Student: The target is PTS sugar transporter subunit IIA from an unclassified Gemella: MIVDILKVNKTENIEGVYREVADYLHTNKILADKCVFFEELKHREELGSIKIYDDVYLPHILSENILKNIILRVDGYREKVLFILIGNADEEVRSKIFRIITKLLDRNFIEELFRYSKQEFEEKIKII
The starting minibinder is: MKKLRKYKLSRKEAIKILKKKLKELKKEGNSSNDDVIELFEKLLDFFESDEEEIDLFYAMLDIVEELMER

The predicted pose of the binder on its target:
Amino acid sequence: MIVDILKVNKTENIEGVYREVADYLHTNKILADKCVFFEELKHREELGSIKIYDDVYLPHILSENILKNIILRVDGYREKVLFILIGNADEEVRSKIFRIITKLLDRNFIEELFRYSKQEFEEKIKII
Amino acid sequence: MKKLRKYKLSRKEAIKILKKKLKELKKEGNSSNDDVIELFEKLLDFFESDEEEIDLFYAMLDIVEELMER
């Protein structure tokens, strides 16, 4: 599972964040199809909000369109954005995701995650 | 849990579903479910505590539902 950070620049809305993320993931061969990615995010938003706190977004997709499992922190947007993107989930991956989202129930933990350097962020997610 | 993905849940509905799922998981006695059991217990605690963070808990349930079906 990849753990990474993407810094976006001068992005005014969440849709702009999605476009920068899609470009990054596609360029790095993590995402097969950008149009499918946007459709999947839209479909998820139709089911209910992905804004888990007033200042935190948790966009998530479980799909064959995701070629490599990734947790992606977005820096440079006015609100916190953390992507959970899963293409293949065996028992170990499912258990790991359950432990991660259990930690995300603690707002202080989210605040700490977004203050970490890239190395610290990767280490903290890996030891969960 | 198919209806969770198409409709917003009230707090009462979320609590009822979590209690049912938690009871089923505990009956199985399978240790591979320990992490999801802990998650459901914490979600239930939050829902019962009068906090108004229903979107957080709905998002978490959606992730759990998709992972458990795969």

Tutor: All structures and binding effects here are model predictions, not experimental findings.

Student: What does V36E+E38D+L39M do to the binder?

Tutor: It is predicted to bind worse. In the starting design, our first reference, V36 rests against target F98 and L39 against target I101 and T102, while E38 only grazes T102. The variant cannot be placed reliably. A charge beside F98 is a plausible cause, though the changes are not separated.

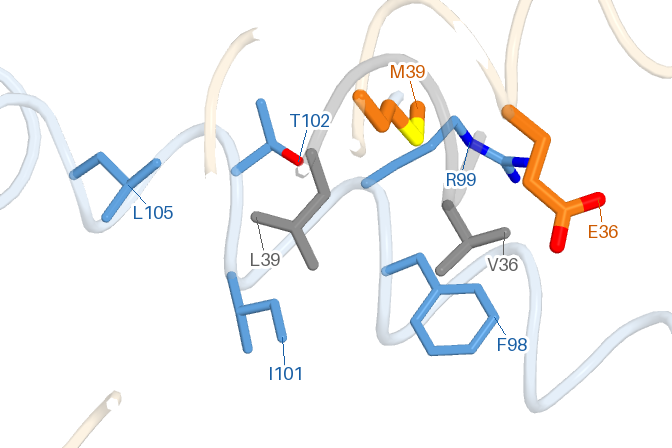
L39M and V36E, laid onto the reference pose near target F98, I101 and T102, with old side chains gray, new ones orange and target residues blue. In every panel, a dashed line is a polar contact in that particular model; the text goes by what most predictions agree on, which may be fewer bonds.

Student: And K8H+L39F?

Tutor: This is predicted to be neutral, so the reference stays. Loop position 8 has no lasting contact either way. F39 keeps target I101 and T102 and adds F98 and L105, but binder L56 and R70 lose contacts. There seems to be room for a ring, without net gain.

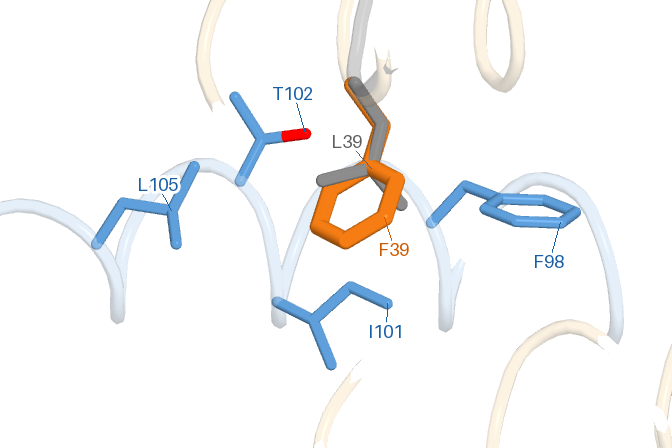
L39F beside target F98, I101, T102 and L105.

Student: What about L39N+L43K+I63V?

Tutor: It comes out far behind in the prediction, with no dependable pose. In the reference, L39 meets target I101 and T102, L43 meets L105, and I63 meets H60 and I101. Polar replacements for two leucines probably suit this greasy surface poorly.

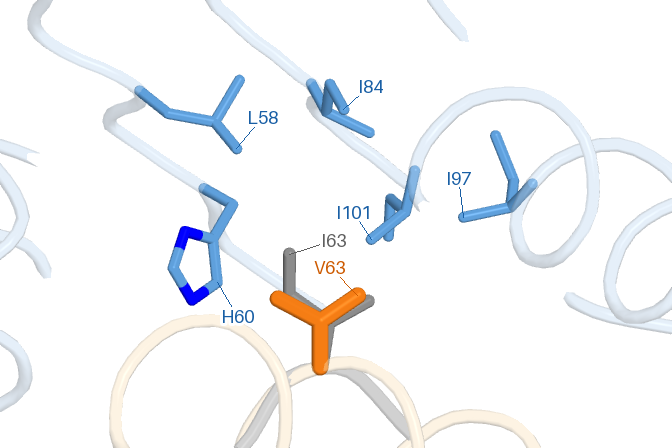
I63V near target L58, H60 and I101.

Student: How does L56S+M60F+R70N fare?

Tutor: It is predicted to bind better and becomes the reference. On helix 3, F60 keeps methionine's contacts with target L58, I101 and L105 and adds I52 and L104, suggesting that the ring fills this hydrophobic patch more fully. S56 gives up target Y53 and L105 but hydrogen-bonds to the I52 backbone. At the tail, position 70 trades a hydrogen bond to target L62 for one from its own backbone to R94. Credit cannot be divided among them.

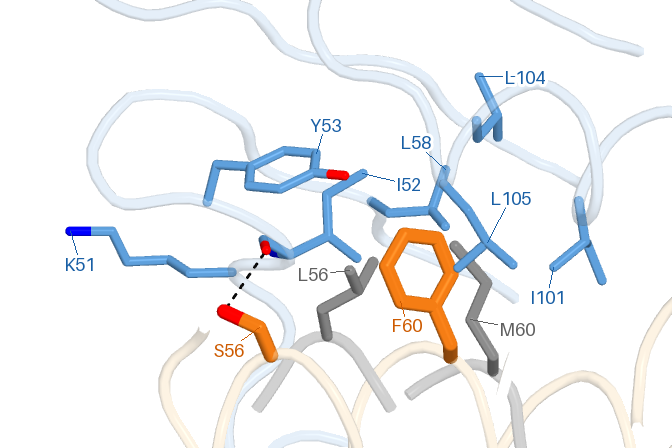
M60F and L56S near target I52, Y53, L58, I101, L104 and L105.

Student: What happens with L43A+E52D?

Tutor: The pair is predicted to be strongly deleterious. Binder L43 touches target L105, which alanine no longer reaches, and position 52 stays clear of the target. One lost contact hardly explains so large a drop; L43 may also support the binder's fold.

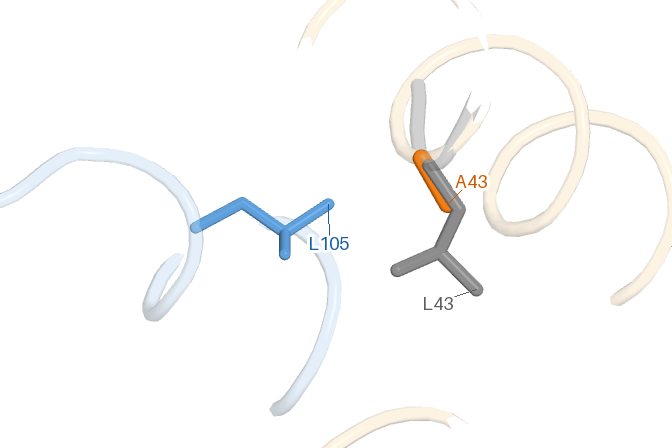
L43A beside target L105.

Student: And R5E+V36Y+L67H?

Tutor: This design is much less likely to bind, by the model, and its placement is uncertain. Binder R5 only brushes target L47, but V36 contacts F98, and L67 nestles among target L62, R94, I97 and F98. Tyrosine may crowd the first site at F98, or histidine may be too polar for the second.

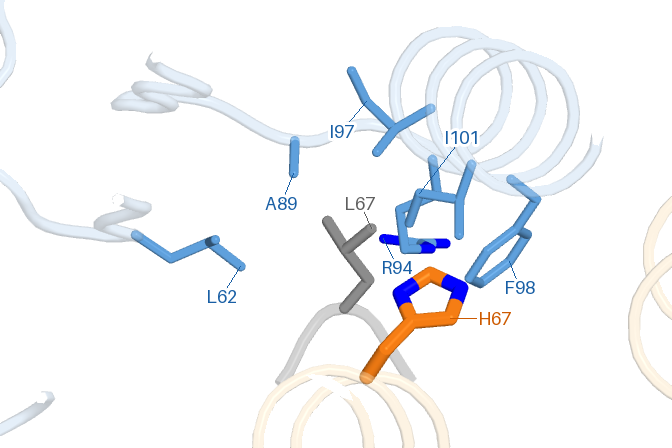
L67H, laid onto the reference pose among target L62, R94, I97 and F98.

Student: What does L39A+D62Q do?

Tutor: It is predicted to bind far worse. On helix 2, A39 retains target F98 but loses I101 and T102. Q62 lies against target R44 and L47, without aspartate's salt bridge to R44 or hydrogen bond to H60. Both the lost bulk and the lost charge could matter.

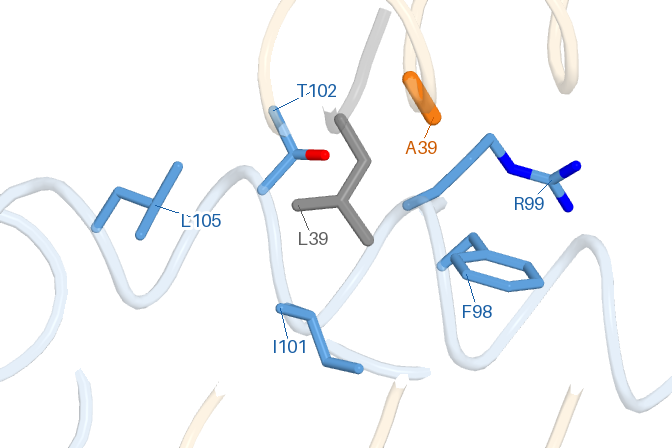
L39A near target F98, I101 and T102.

Student: How about S32K+K42Q+S56W?

Tutor: The prediction puts it far behind. K32 replaces a hydrogen bond to target E91 with a salt bridge and gains a backbone hydrogen bond to R94. Q42 still touches target T102 but lacks lysine's charge. W56 reaches target L105 yet drops the hydrogen bond to I52. Tryptophan may fit that loop badly, but these contacts do not settle the cause.

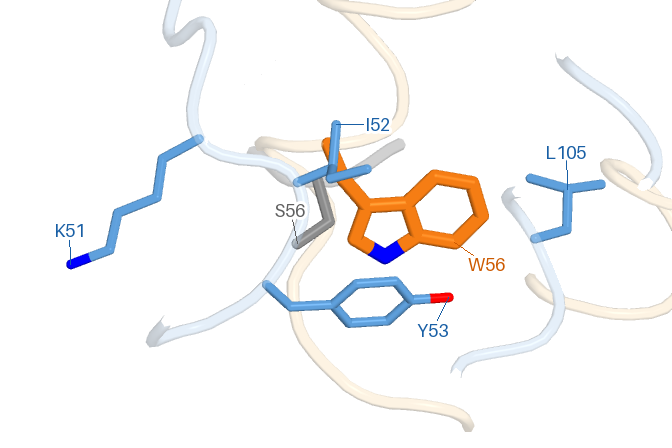
S56W near target I52, Y53 and L105.

Student: And D35G+V36I+I63V?

Tutor: These are predicted to be highly deleterious, leaving no trustworthy pose. Binder D35 hydrogen-bonds to target S95 and forms a salt bridge with R99; glycine can do neither with a side chain, and tends to loosen helices. The other changes look milder, but alter the fit at target F98, H60 and I101.

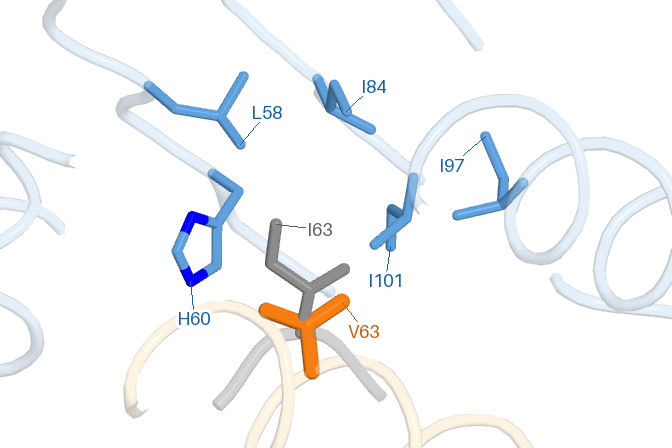
I63V near target H60, I97 and I101.

Student: What of F46Q+F60L+L67K?

Tutor: By the model, it is far less likely to bind, and no convincing complex emerges. Binder F46 touches target L105, F60 fills the patch around target I52 and I101, and L67 sits by I97 and F98. Shrinking one hydrophobic side chain and making two polar probably undermines the interface's core.

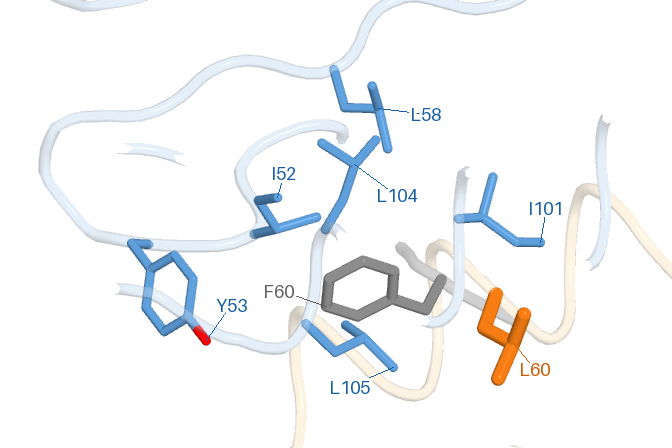
F60L among target I52, L58, I101, L104 and L105.

Student: How does E52K+S56H+Y58L do?

Tutor: It comes out ahead in the prediction and is the new reference. H56 keeps the hydrogen bond to the target's I52 backbone and adds contact with Y53, so a modest polar ring appears to suit this loop. Neither K52 nor L58 on the binder holds a contact, and the old Y58 only skimmed target R44, though indirect effects are possible.

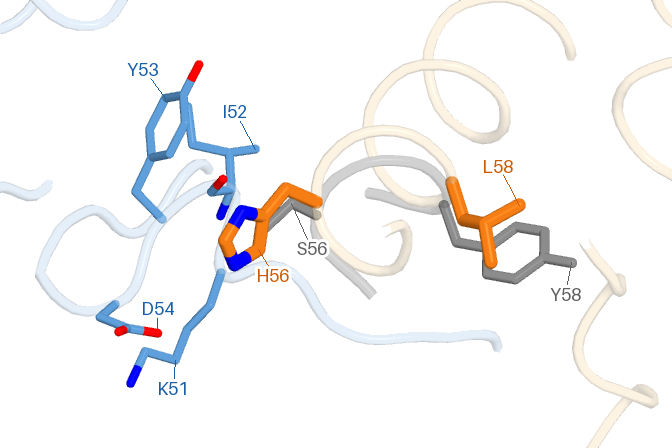
S56H and Y58L, shown with target K51, I52, Y53 and D54.

Student: And L67F alone?

Tutor: It is predicted to be beneficial, and we carry it forward. Near the end of helix 3, F67 keeps leucine's contacts with target L62, I97 and F98, adds H60 and I86, and hydrogen-bonds through its backbone to R94. This single change earns the credit itself. The larger nonpolar ring likely fills space that leucine leaves empty.

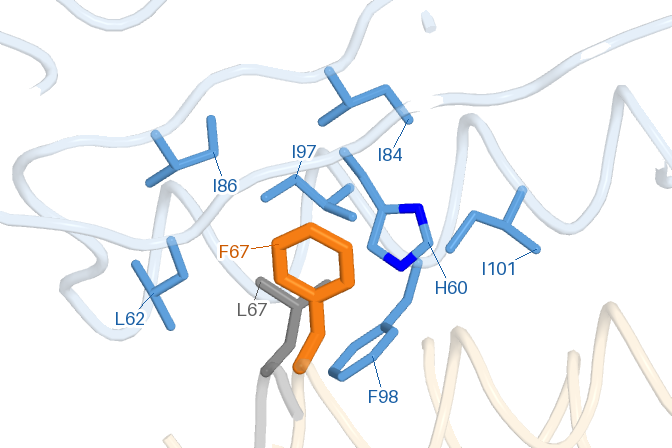
L67F among target H60, L62, I84, I86, I97 and F98.

Student: What about S32K+E66D?

Tutor: This design is more likely to bind, by the model, and takes over as the reference. K32 again forms a salt bridge with target E91, so the earlier drop with S32K probably owes more to its companions. D66 preserves glutamate's salt bridge to target R44 and hydrogen bond to H60, while lying closer against H60. Elsewhere, H56 gains a hydrogen bond to target D54 and F67 reaches I84, while binder L43 and N70 lose contacts. Neither change is isolated.

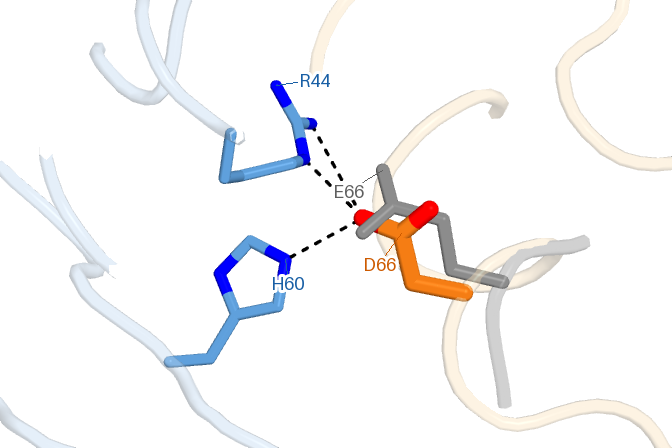
E66D beside target R44 and H60.

Student: And L39A+H56S?

Tutor: It is predicted to bind much worse. Binder L39 spans target F98, I101, T102 and L105, a surface alanine scarcely reaches. S56 hydrogen-bonds to the target's I52 backbone but loses histidine's contacts with Y53 and D54. Since serine served in an earlier reference, I suspect L39A more.

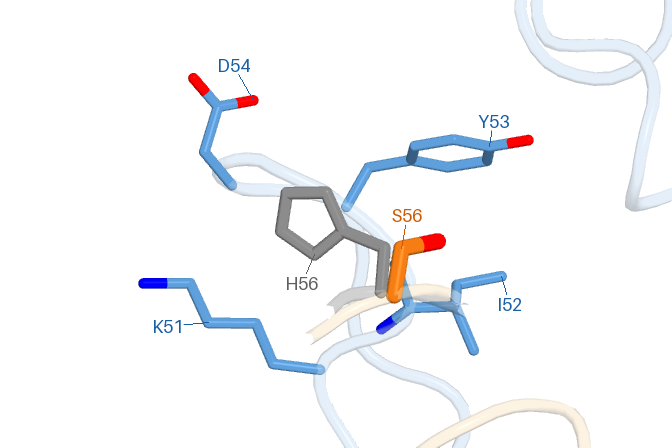
H56S near target I52, Y53 and D54.

Student: What does V36A+L39A+K42Y do?

Tutor: It falls far behind in the prediction. A36 still meets target F98, but A39 only grazes F98 and T102, and Y42 keeps L105 while losing T102. Helix 2 seems left with too little bulk against the target's helix.

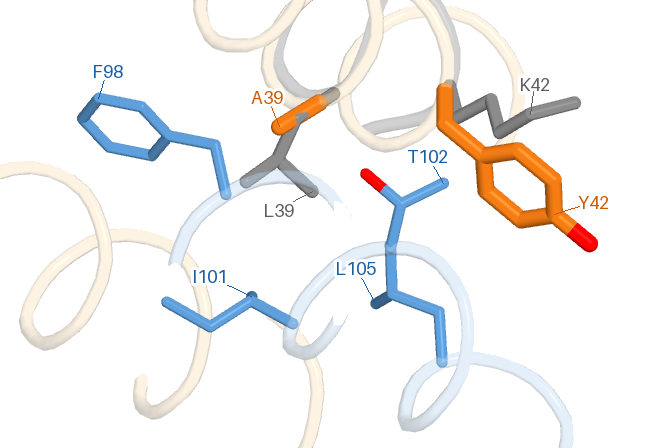
L39A and K42Y near target F98, I101, T102 and L105.

Student: How about F46K?

Tutor: It is predicted to bind about equally well, and the reference stays. Binder F46 has no persistent contact by now, and lysine just brushes target L105. Although binder L39 and K42 lose touch with L105, this edge position appears to tolerate a charge.

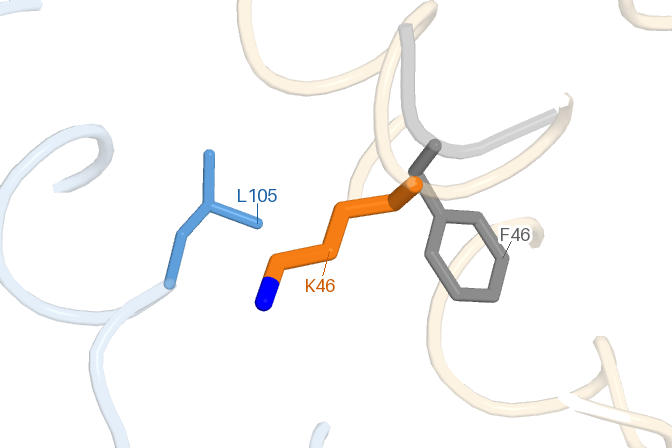
F46K beside target L105.

Student: And L39A+H56S+I63V?

Tutor: The set is predicted to be severely deleterious, with no reliable pose. It trims L39 from the target's F98 to L105 surface, removes H56 from beside D54, and shortens I63, which touches target L58 and H60. The first two changes already fare badly together, so valine's share is unclear.

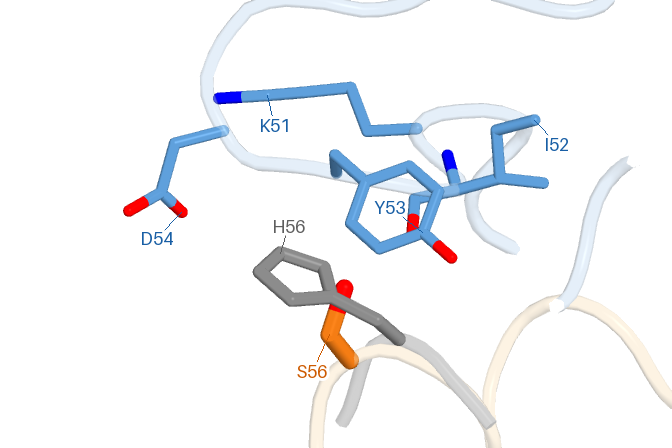
H56S, laid onto the reference pose near target I52, Y53 and D54.

Student: Which design is best overall, and what does this target want?

Tutor: The reference reached with S32K+E66D is predicted to bind far better than the start, with a confidently modelled interface. It carries S32K+E52K+L56H+Y58L+M60F+E66D+L67F+R70N: MKKLRKYKLSRKEAIKILKKKLKELKKEGNSKNDDVIELFEKLLDFFESDEKEIDHFLAFLDIVEDFMEN

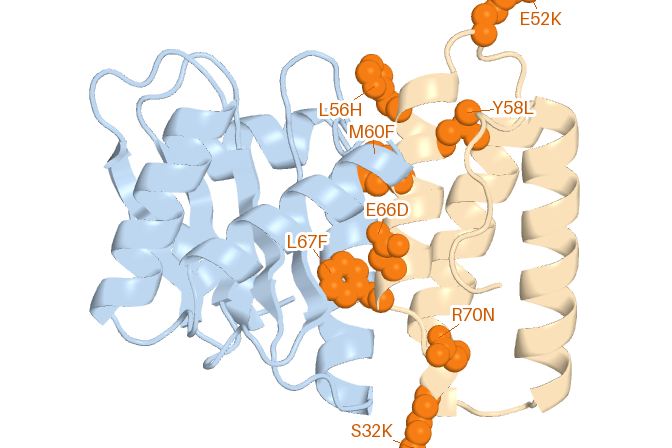
The final complex, with the target pale blue, the binder pale orange and side chains that differ from the start as orange spheres.

Tutor: The predictions favor a hydrophobic core from binder helices 2 and 3 over target F98, I101 and L105. That means phenylalanine at binder positions 60 and 67, leucine or phenylalanine at 39, and retaining V36, L43 and I63. Around the core, they favor polar partners: K32 for target E91, D35 for R99, H56 for the I52 to D54 loop, and D66 for R44 and H60, with D62 also worth keeping.

They disfavor designs that shrink core residues, especially L39, make them polar or charged, or strip the acids from 35 or 62, while position 46 is more forgiving. Among the gains, only L67F is shown alone, so the other preferences are inferred mostly from combined changes.